# Side-chain recognition between a minibinder and an NPC2-like protein

The target is NPC intracellular cholesterol transporter 2-like, from Lineus longissimus.

Target sequence: MKALIPVLLALVAFDSGMSTPFMDCGSQAGKVESVDIATPGGRQGFLVRGEKATLTVVFTSYSQSKTAVGILKGNVSVWVLFTLSNPDACTQGVTCPMSKGTRYTFKTSVNIYQEYPPIRVEFQLQLKDDNYKDIICVRFPSEIM

Starting minibinder sequence: MEEARRLAAEFVKQFAEENPELFKVPPAILVGEDELVELYPRLKSPEDQDKLLREFFKYMGENLQ

In silico complex, binder last:
């Protein structure tokens, strides 16, 4: 009967590592340890239009996949795709073939164009293996300003 | 939410009709609430995918509260 709304309390980290609350959405061969997306002029959870955002994901791989391809989607009441500047994680901080149990940092970028509206976005990042299966799947909130 | 989905469906149809040359294969006539994300794999290039998103956000800003 009743709606349950305030389930999320975001913990604001105060060390130099920026972290965003995140949820697993179907990781099959990895575990996300942290995720962040930020623009130079913004702050945790807020992206400034006209800037290039840096996306950083730290995860432990349980896969030995020879490939690892990133896909960034966002929900703005509908799902859209944000094109990563380099979706090939094997050239962006992940050693491929991956080693089981090894911790990797995938770092890439995405343009936040000036004409984007100031809206909340629920991002979804997937990293696909050789068989197009999710090594990781993570969802995390942000806002364009 | 219903309005955003309706606008997205209208946008999908309009974009595909106005930009058939951007697609790897000619897009079929789109009906109803076909998902915006399903257009991205049909586009020829990452630049075309960026064009789709930029135009969608512009359309949304003109038509959504």

Every structure and every effect on binding described here is computed rather than measured.

## R5->K/L53->V

In the starting binder, R5 of helix 1 rests against target V78, and L53 of helix 3 sits among target V80, F82 and Y116. By the model's reckoning, the R5->K/L53->V variant is a far weaker binder than the starting design, which is retained.

No reliable bound arrangement emerges. Valine, shorter and branched near the backbone, may fill the hydrophobic site poorly, although the lysine could also contribute.

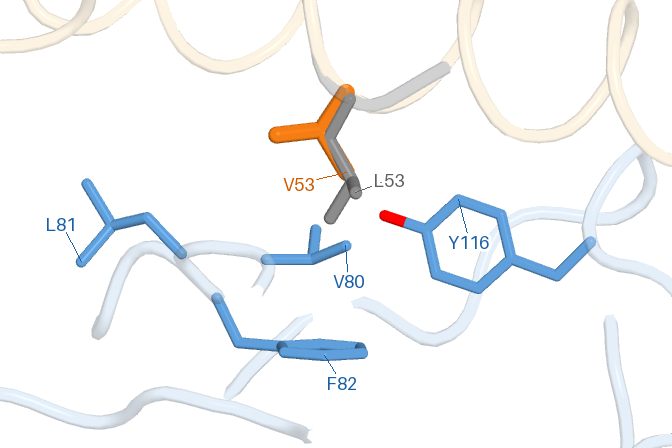
Binder L53->V beside target V80, L81, F82 and Y116, with the old side chain gray, the new one orange and target residues blue. The close-ups each come from a single predicted structure, whose polar contacts are dashed; the description keeps to bonds found in a majority of the models.

## L36->A/D50->E/F56->H

Binder L36, in helix 2, grazes target W79 and V80. In helix 3, D50 hydrogen-bonds to target T83 and Y113, while F56 covers target V78 and V80. With L36->A/D50->E/F56->H, the binder is predicted to bind much less tightly, and the mutations are dropped.

The model cannot place this variant with confidence. Alanine and histidine offer the target's valines less hydrophobic surface, and the longer glutamate may misalign the hydrogen bonds.

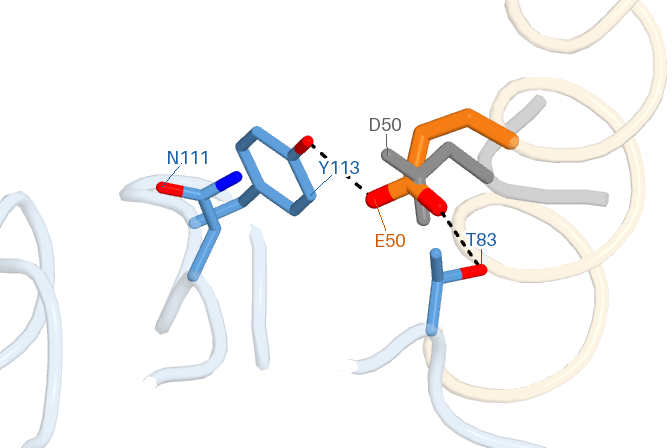
Binder D50->E with target T83, N111 and Y113.

## A16->I/D34->E

Neither A16, in the binder's first helix, nor D34, in a loop, keeps a steady contact with the target. The computed verdict on A16->I/D34->E is improved binding, and this variant becomes the best design so far.

The new residues make no lasting contact either, so the contacts do not explain the gain.

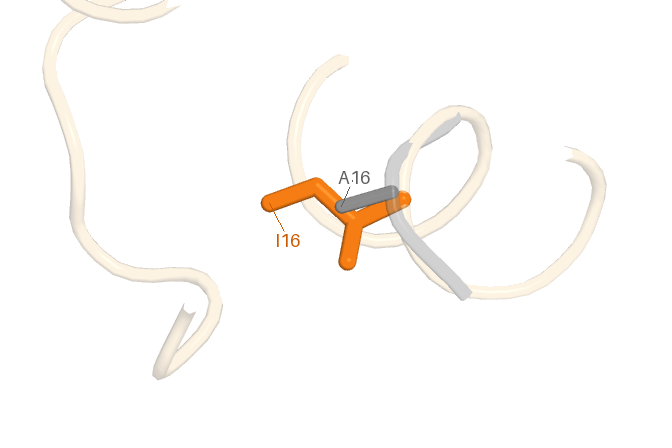
Binder A16->I, with no target residue near enough to be drawn.

## Q49->R/L64->Y

Binder Q49, in helix 3, lightly touches target L81 and T83, while L64, in the terminal loop, has no regular partner. The model's reading of Q49->R/L64->Y is a probable loss in affinity, so neither mutation is kept.

R49 retains only a faint contact with target T83, and Y64 brushes target S77. A long, charged side chain may suit the surface near target L81 poorly, but such marginal contacts are thin evidence.

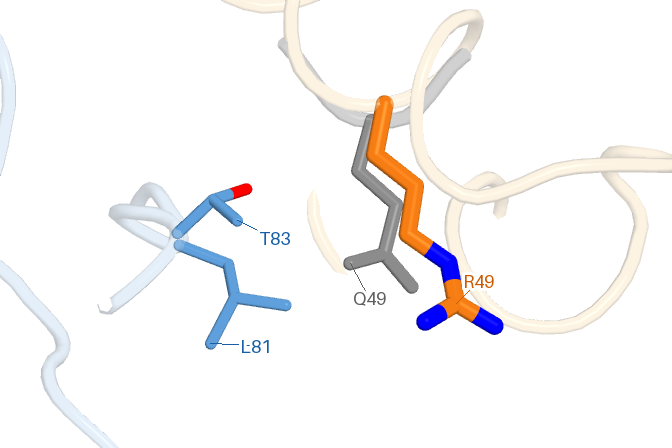
Binder Q49->R with target L81 and T83.

## L53->Y/R54->E/F56->R

Along binder helix 3, L53 meets target V80, F82 and Y116, and F56 meets target V78 and V80. Between them, R54 lies against target Y113, E115 and Y116, forming a salt bridge with the glutamate. Introducing L53->Y/R54->E/F56->R sharply lowers predicted affinity, and the best design so far stands.

No dependable complex is found. Each mutation carries a plausible cost: tyrosine may crowd the leucine's site, glutamate would face a like charge, and arginine would bring charge onto the target's valines.

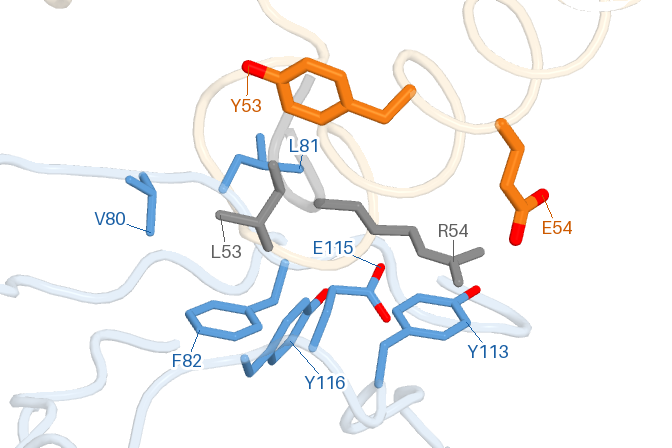
Binder L53->Y and R54->E, with the variant laid onto the earlier design's pose, near target V80, F82, Y113, E115 and Y116.

## R5->N/Y40->A

Binder R5 leans on target V78. Y40, in helix 2, lies over target V80 and L81 and hydrogen-bonds to the latter's backbone. By the model's reckoning, R5->N/Y40->A gives a stronger binder than the best design so far, and both mutations are carried forward.

N5 only skims target S77 and V78, while A40 still contacts target L81. The hydrogen bond to target T83 passes from binder D50 to Q49. Removing bulk may let the helices settle more favorably, though neither mutation can be credited alone.

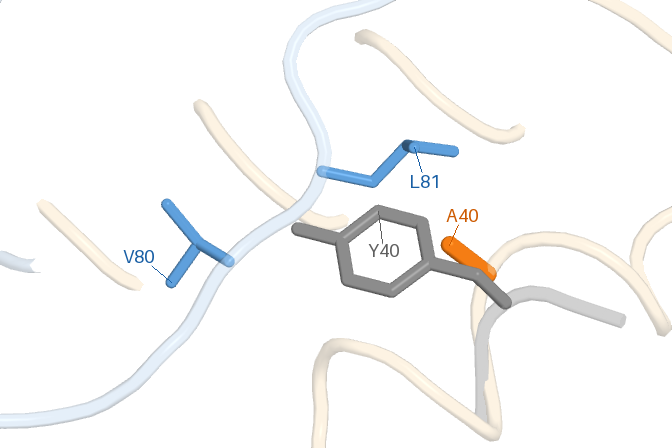
Binder Y40->A with target V80 and L81.

## A40->V/F57->L/M60->A

Binder A40 touches target L81. In helix 3, F57 nestles among target V76, F82, Y116, P117 and I119, and M60 just reaches target V76. With A40->V/F57->L/M60->A, the modelled binder holds the target far less tightly, and the variant is set aside.

Its position on the target is uncertain. Leucine probably cannot match the phenyl ring's broad hydrophobic contact, but the other two mutations may share the blame.

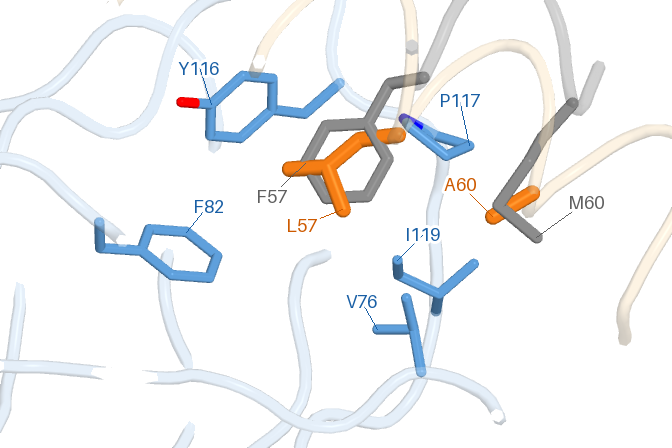
Binder F57->L and M60->A with target V76, F82, Y116, P117 and I119.

## F56->S/M60->R

Binder F56 covers target V78 and V80, and M60, one helical turn along, grazes target V76. The prediction for F56->S/M60->R is greatly weakened binding, leaving the best design so far unchanged.

No binding geometry is convincing. A small polar residue and a charged one are likely to be poor partners for these valines, whose side chains offer neither hydrogen bonds nor a countercharge.

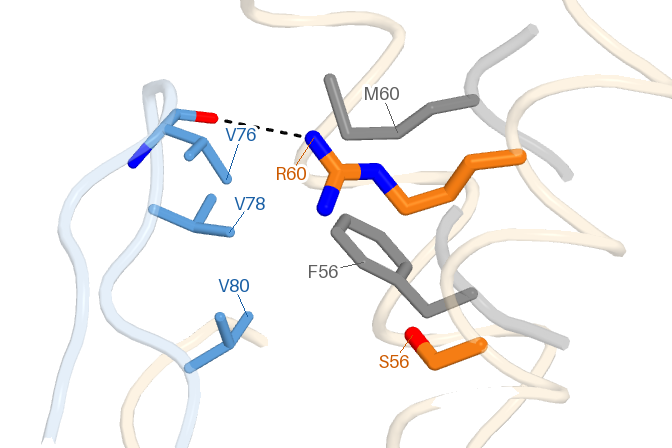
Binder M60->R and F56->S with target V76, V78 and V80.

## R54->H/M60->R

Binder R54 pairs with target E115 and lies against target Y113 and Y116, while M60 lightly contacts target V76. The calculation points to a large loss in affinity for R54->H/M60->R, and the pair is discarded.

The new contacts cannot be assigned reliably. Histidine, shorter and mostly neutral, would probably give up the salt bridge. However, M60->R also appears in the preceding variant and may be harmful in itself.

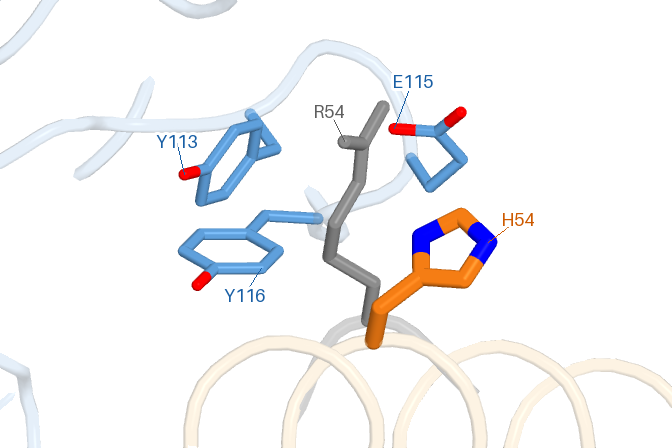
Binder R54->H with target Y113, E115 and Y116.

## A4->Y/N5->I/V37->L

In binder helix 1, A4 rests on target S77, and N5 skims target S77 and V78. V37, in helix 2, contacts target K73, W79 and V80. Introducing A4->Y/N5->I/V37->L lowers the computed affinity, so the earlier residues stay.

Y4 contacts target S77 and V78 and hydrogen-bonds to the backbone of target V76. I5 brushes target V78, and L37 adds target L81 to the valine's partners. These richer contacts do not explain the loss, although accommodating larger side chains may carry a cost.

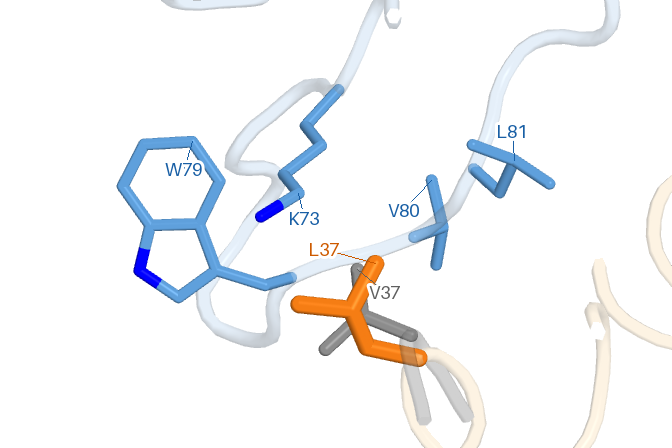
Binder V37->L with target K73, W79, V80 and L81.

## L53->V/R54->E

Binder L53 occupies the site formed by target V80, F82 and Y116, and its neighbor R54 makes the salt bridge to target E115. The model rates the L53->V/R54->E variant a much weaker binder than the best design so far, and it is not adopted.

No trustworthy placement results. Underfilling at position 53 and charge repulsion at 54 are both reasonable inferences. Each mutation has accompanied a large predicted loss before, but neither is tested alone.

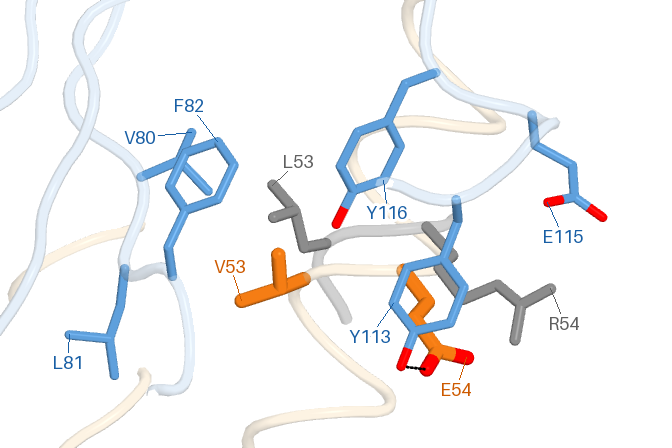
Binder L53->V and R54->E with target V80, F82, Y113, E115 and Y116.

## L36->A/D50->G/M60->L

Binder L36 now sits against target V80, D50 hydrogen-bonds to target Y113, and M60 grazes target V76. With L36->A/D50->G/M60->L, binding is expected to be far looser, and the variant is rejected.

The bound structure is unresolved. Glycine cannot make the side-chain hydrogen bond and tends to destabilize helices, while alanine removes hydrophobic surface. Either could matter, as could the branched side chain at position 60.

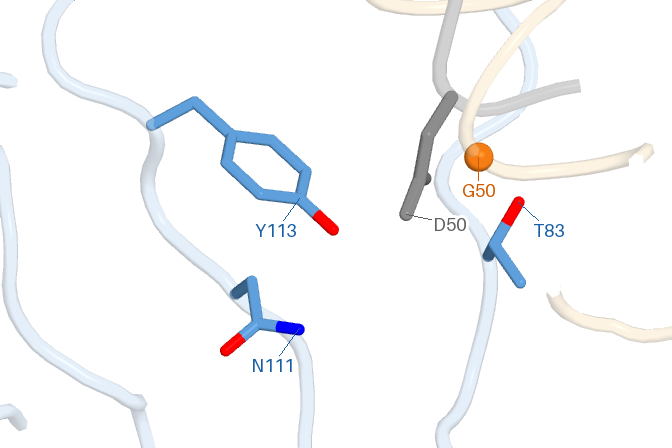
Binder D50->G with target T83, N111 and Y113.

## D50->F/L53->F

On neighboring turns of binder helix 3, D50 hydrogen-bonds to target Y113 and L53 fits against target V80, F82 and Y116. The computed verdict on D50->F/L53->F is severely weakened binding, so both existing residues remain.

The model finds no secure way to seat the variant. Two rigid rings may be too bulky for this face, and phenylalanine cannot replace the aspartate's hydrogen bond.

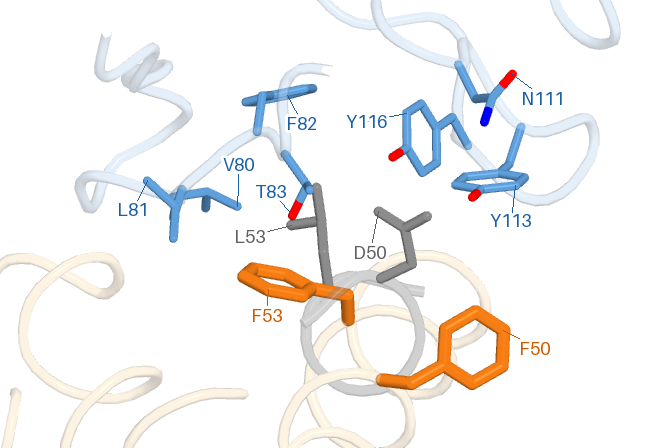
Binder L53->F and D50->F with target V80, F82, T83, Y113 and Y116.

## M1->D/E33->D/L64->Y

All three binder positions lie in loops. M1 brushes target S77, while E33 and L64 have no persistent partners. The model's reading of M1->D/E33->D/L64->Y is a probable gain in affinity, making this the best design so far.

D1 sits more firmly against target S77, Y64 touches it lightly, and D33 has no steady contact. A small polar residue may suit the serine better than methionine does. L64->Y earlier accompanied a predicted loss, so its own contribution is unclear.

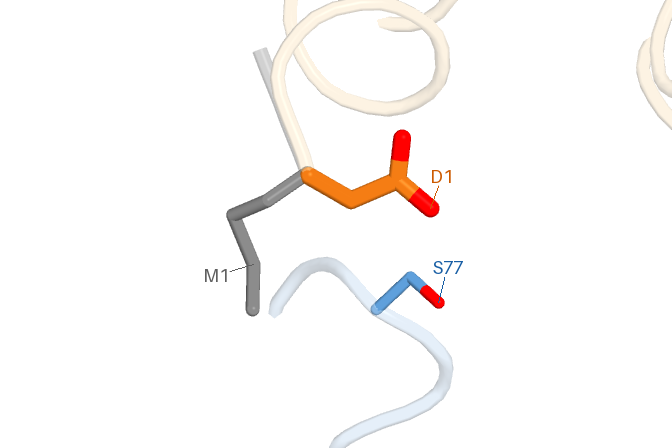
Binder M1->D with target S77.

## F56->I/F57->R

Binder F56 lies over target V78 and V80, and F57 is surrounded by target V76, F82, Y116, P117 and I119. Introducing F56->I/F57->R greatly lowers the modelled affinity, and both phenylalanines are retained.

No well-defined complex is predicted. Burying arginine among largely nonpolar residues is probably costly, and isoleucine may cover the target's valines less fully than a ring does.

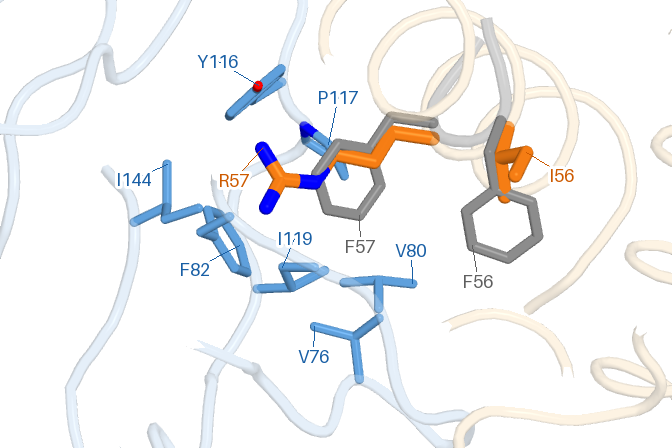
Binder F57->R and F56->I, with the variant laid onto the earlier design's pose, near target V76, V80, F82, Y116, P117 and I119.

## V12->Q/P41->K/Y59->F

Binder V12, P41 and Y59 lie in helices 1, 2 and 3 respectively, and none consistently touches the target. By the model's reckoning, the V12->Q/P41->K/Y59->F variant binds more strongly than the best design so far, which it replaces.

K41 lies against target I71 and hydrogen-bonds to target Y132, whereas Q12 and F59 make no steady contact. Binder E34 gains contacts with target W79 and K73, including a salt bridge to the lysine, and binder A8 leaves target V78. K41's long chain and polar tip suit its partners, and losing proline may relax helix 2, but its effect is not isolated from the other mutations.

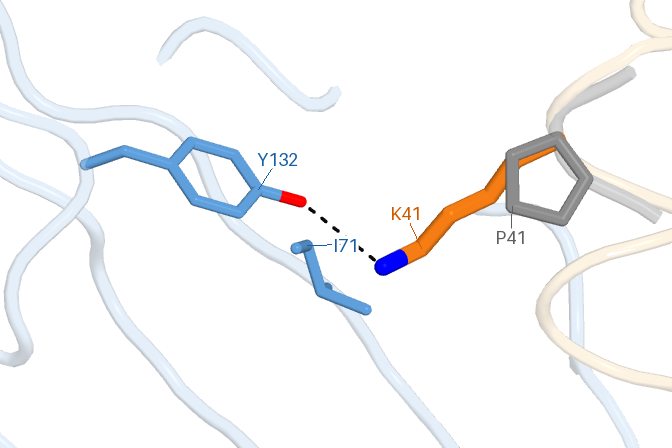
Binder P41->K with target I71 and Y132.

## E34->I/Q49->F

Binder E34 pairs with target K73 and touches target W79. Q49 contacts target L81 and hydrogen-bonds to target T83. With E34->I/Q49->F, the binder is predicted to hold on much less tightly, and the mutations are dropped.

I34 loses steady contact. F49 keeps only target L81, leaving target T83 to bond with binder D50. Binder V37 also loses target L81, and binder K41 loses target I71 and Y132. The two polar side chains may therefore help position helix 2.

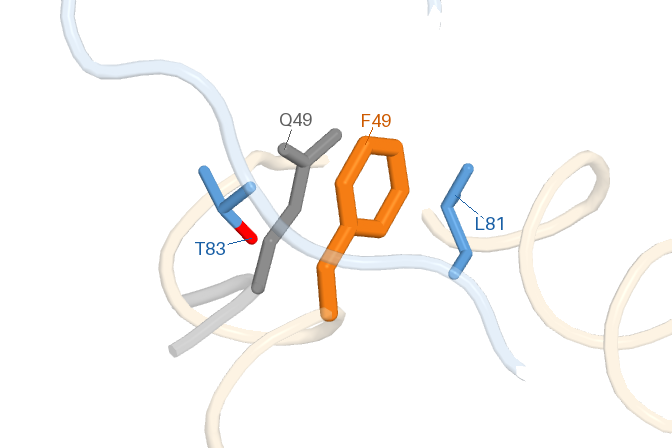
Binder Q49->F with target L81 and T83.

## P20->A/V37->T

Binder P20 lies in a loop without regular target contact, while V37 sits among target K73, W79, V80 and L81. The prediction for P20->A/V37->T is greatly weakened binding, and the best design so far stands.

A20 remains without a partner. T37 instead contacts target I71 and Y132 and hydrogen-bonds to target K73. Binder D33 takes over the salt bridge to that lysine from E34, which also loses target W79, and binder A8 returns to target V78. Threonine is close to valine in size, which suggests that its hydroxyl encourages a shifted, less favorable arrangement.

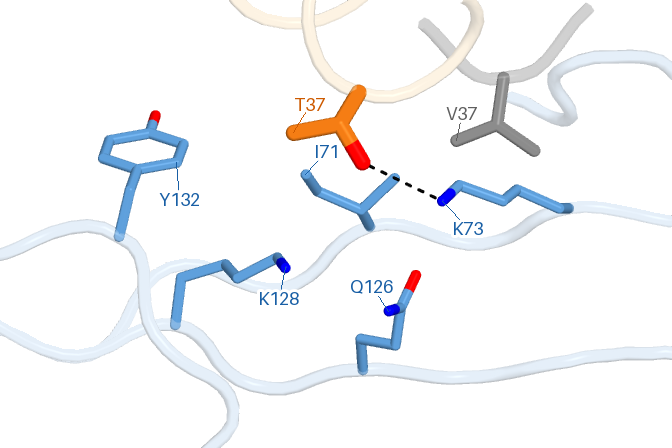
Binder V37->T, with the old binder laid onto the new pose, near target I71, K73, Q126, K128 and Y132.

## The resulting design

The best design overall carries M1->D/R5->N/V12->Q/A16->I/E33->D/D34->E/Y40->A/P41->K/Y59->F/L64->Y. It is predicted to bind far better than the starting design, and its interface is modelled with confidence.

Final sequence: DEEANRLAAEFQKQFIEENPELFKVPPAILVGDEELVELAKRLKSPEDQDKLLREFFKFMGENYQ

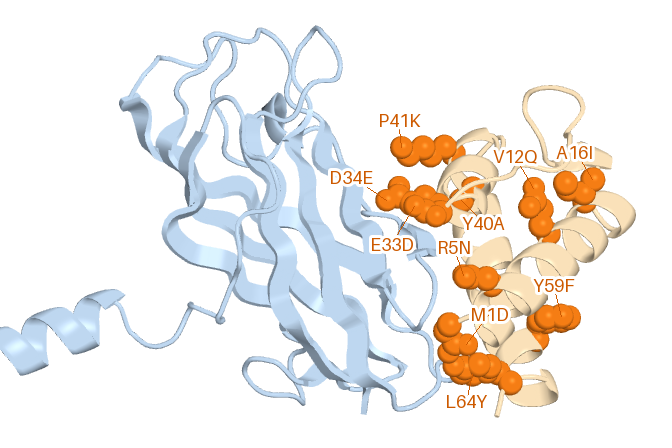
The whole final complex, with the target pale blue, the binder pale orange and side chains that differ from the start as orange spheres.

## What the target asks of a binder

The predictions favor a hydrophobic center on binder helix 3: leucine at 53 against target V80, F82 and Y116, phenylalanine at 56 over target V78 and V80, and phenylalanine at 57 among target V76, F82, Y116, P117 and I119. Beside it, they favor aspartate at 50 to hydrogen-bond with target Y113 and arginine at 54 to pair with target E115. Every variant altering any of these positions suffers a large predicted loss, although each includes more than one mutation.

Around this center, the favored binder has glutamate at 34 for target K73, valine at 37 against target W79 and V80, a small residue at 40 beside target L81, lysine at 41 reaching target I71 and Y132, and glutamine at 49 for target T83.

The predicted gains all come from changes outside the center. The predictions argue against resizing its hydrophobic side chains or making them polar or charged, reversing the charge at binder position 54, putting a polar residue at 37, and trading the polar side chains at 34 and 49 for hydrophobic bulk.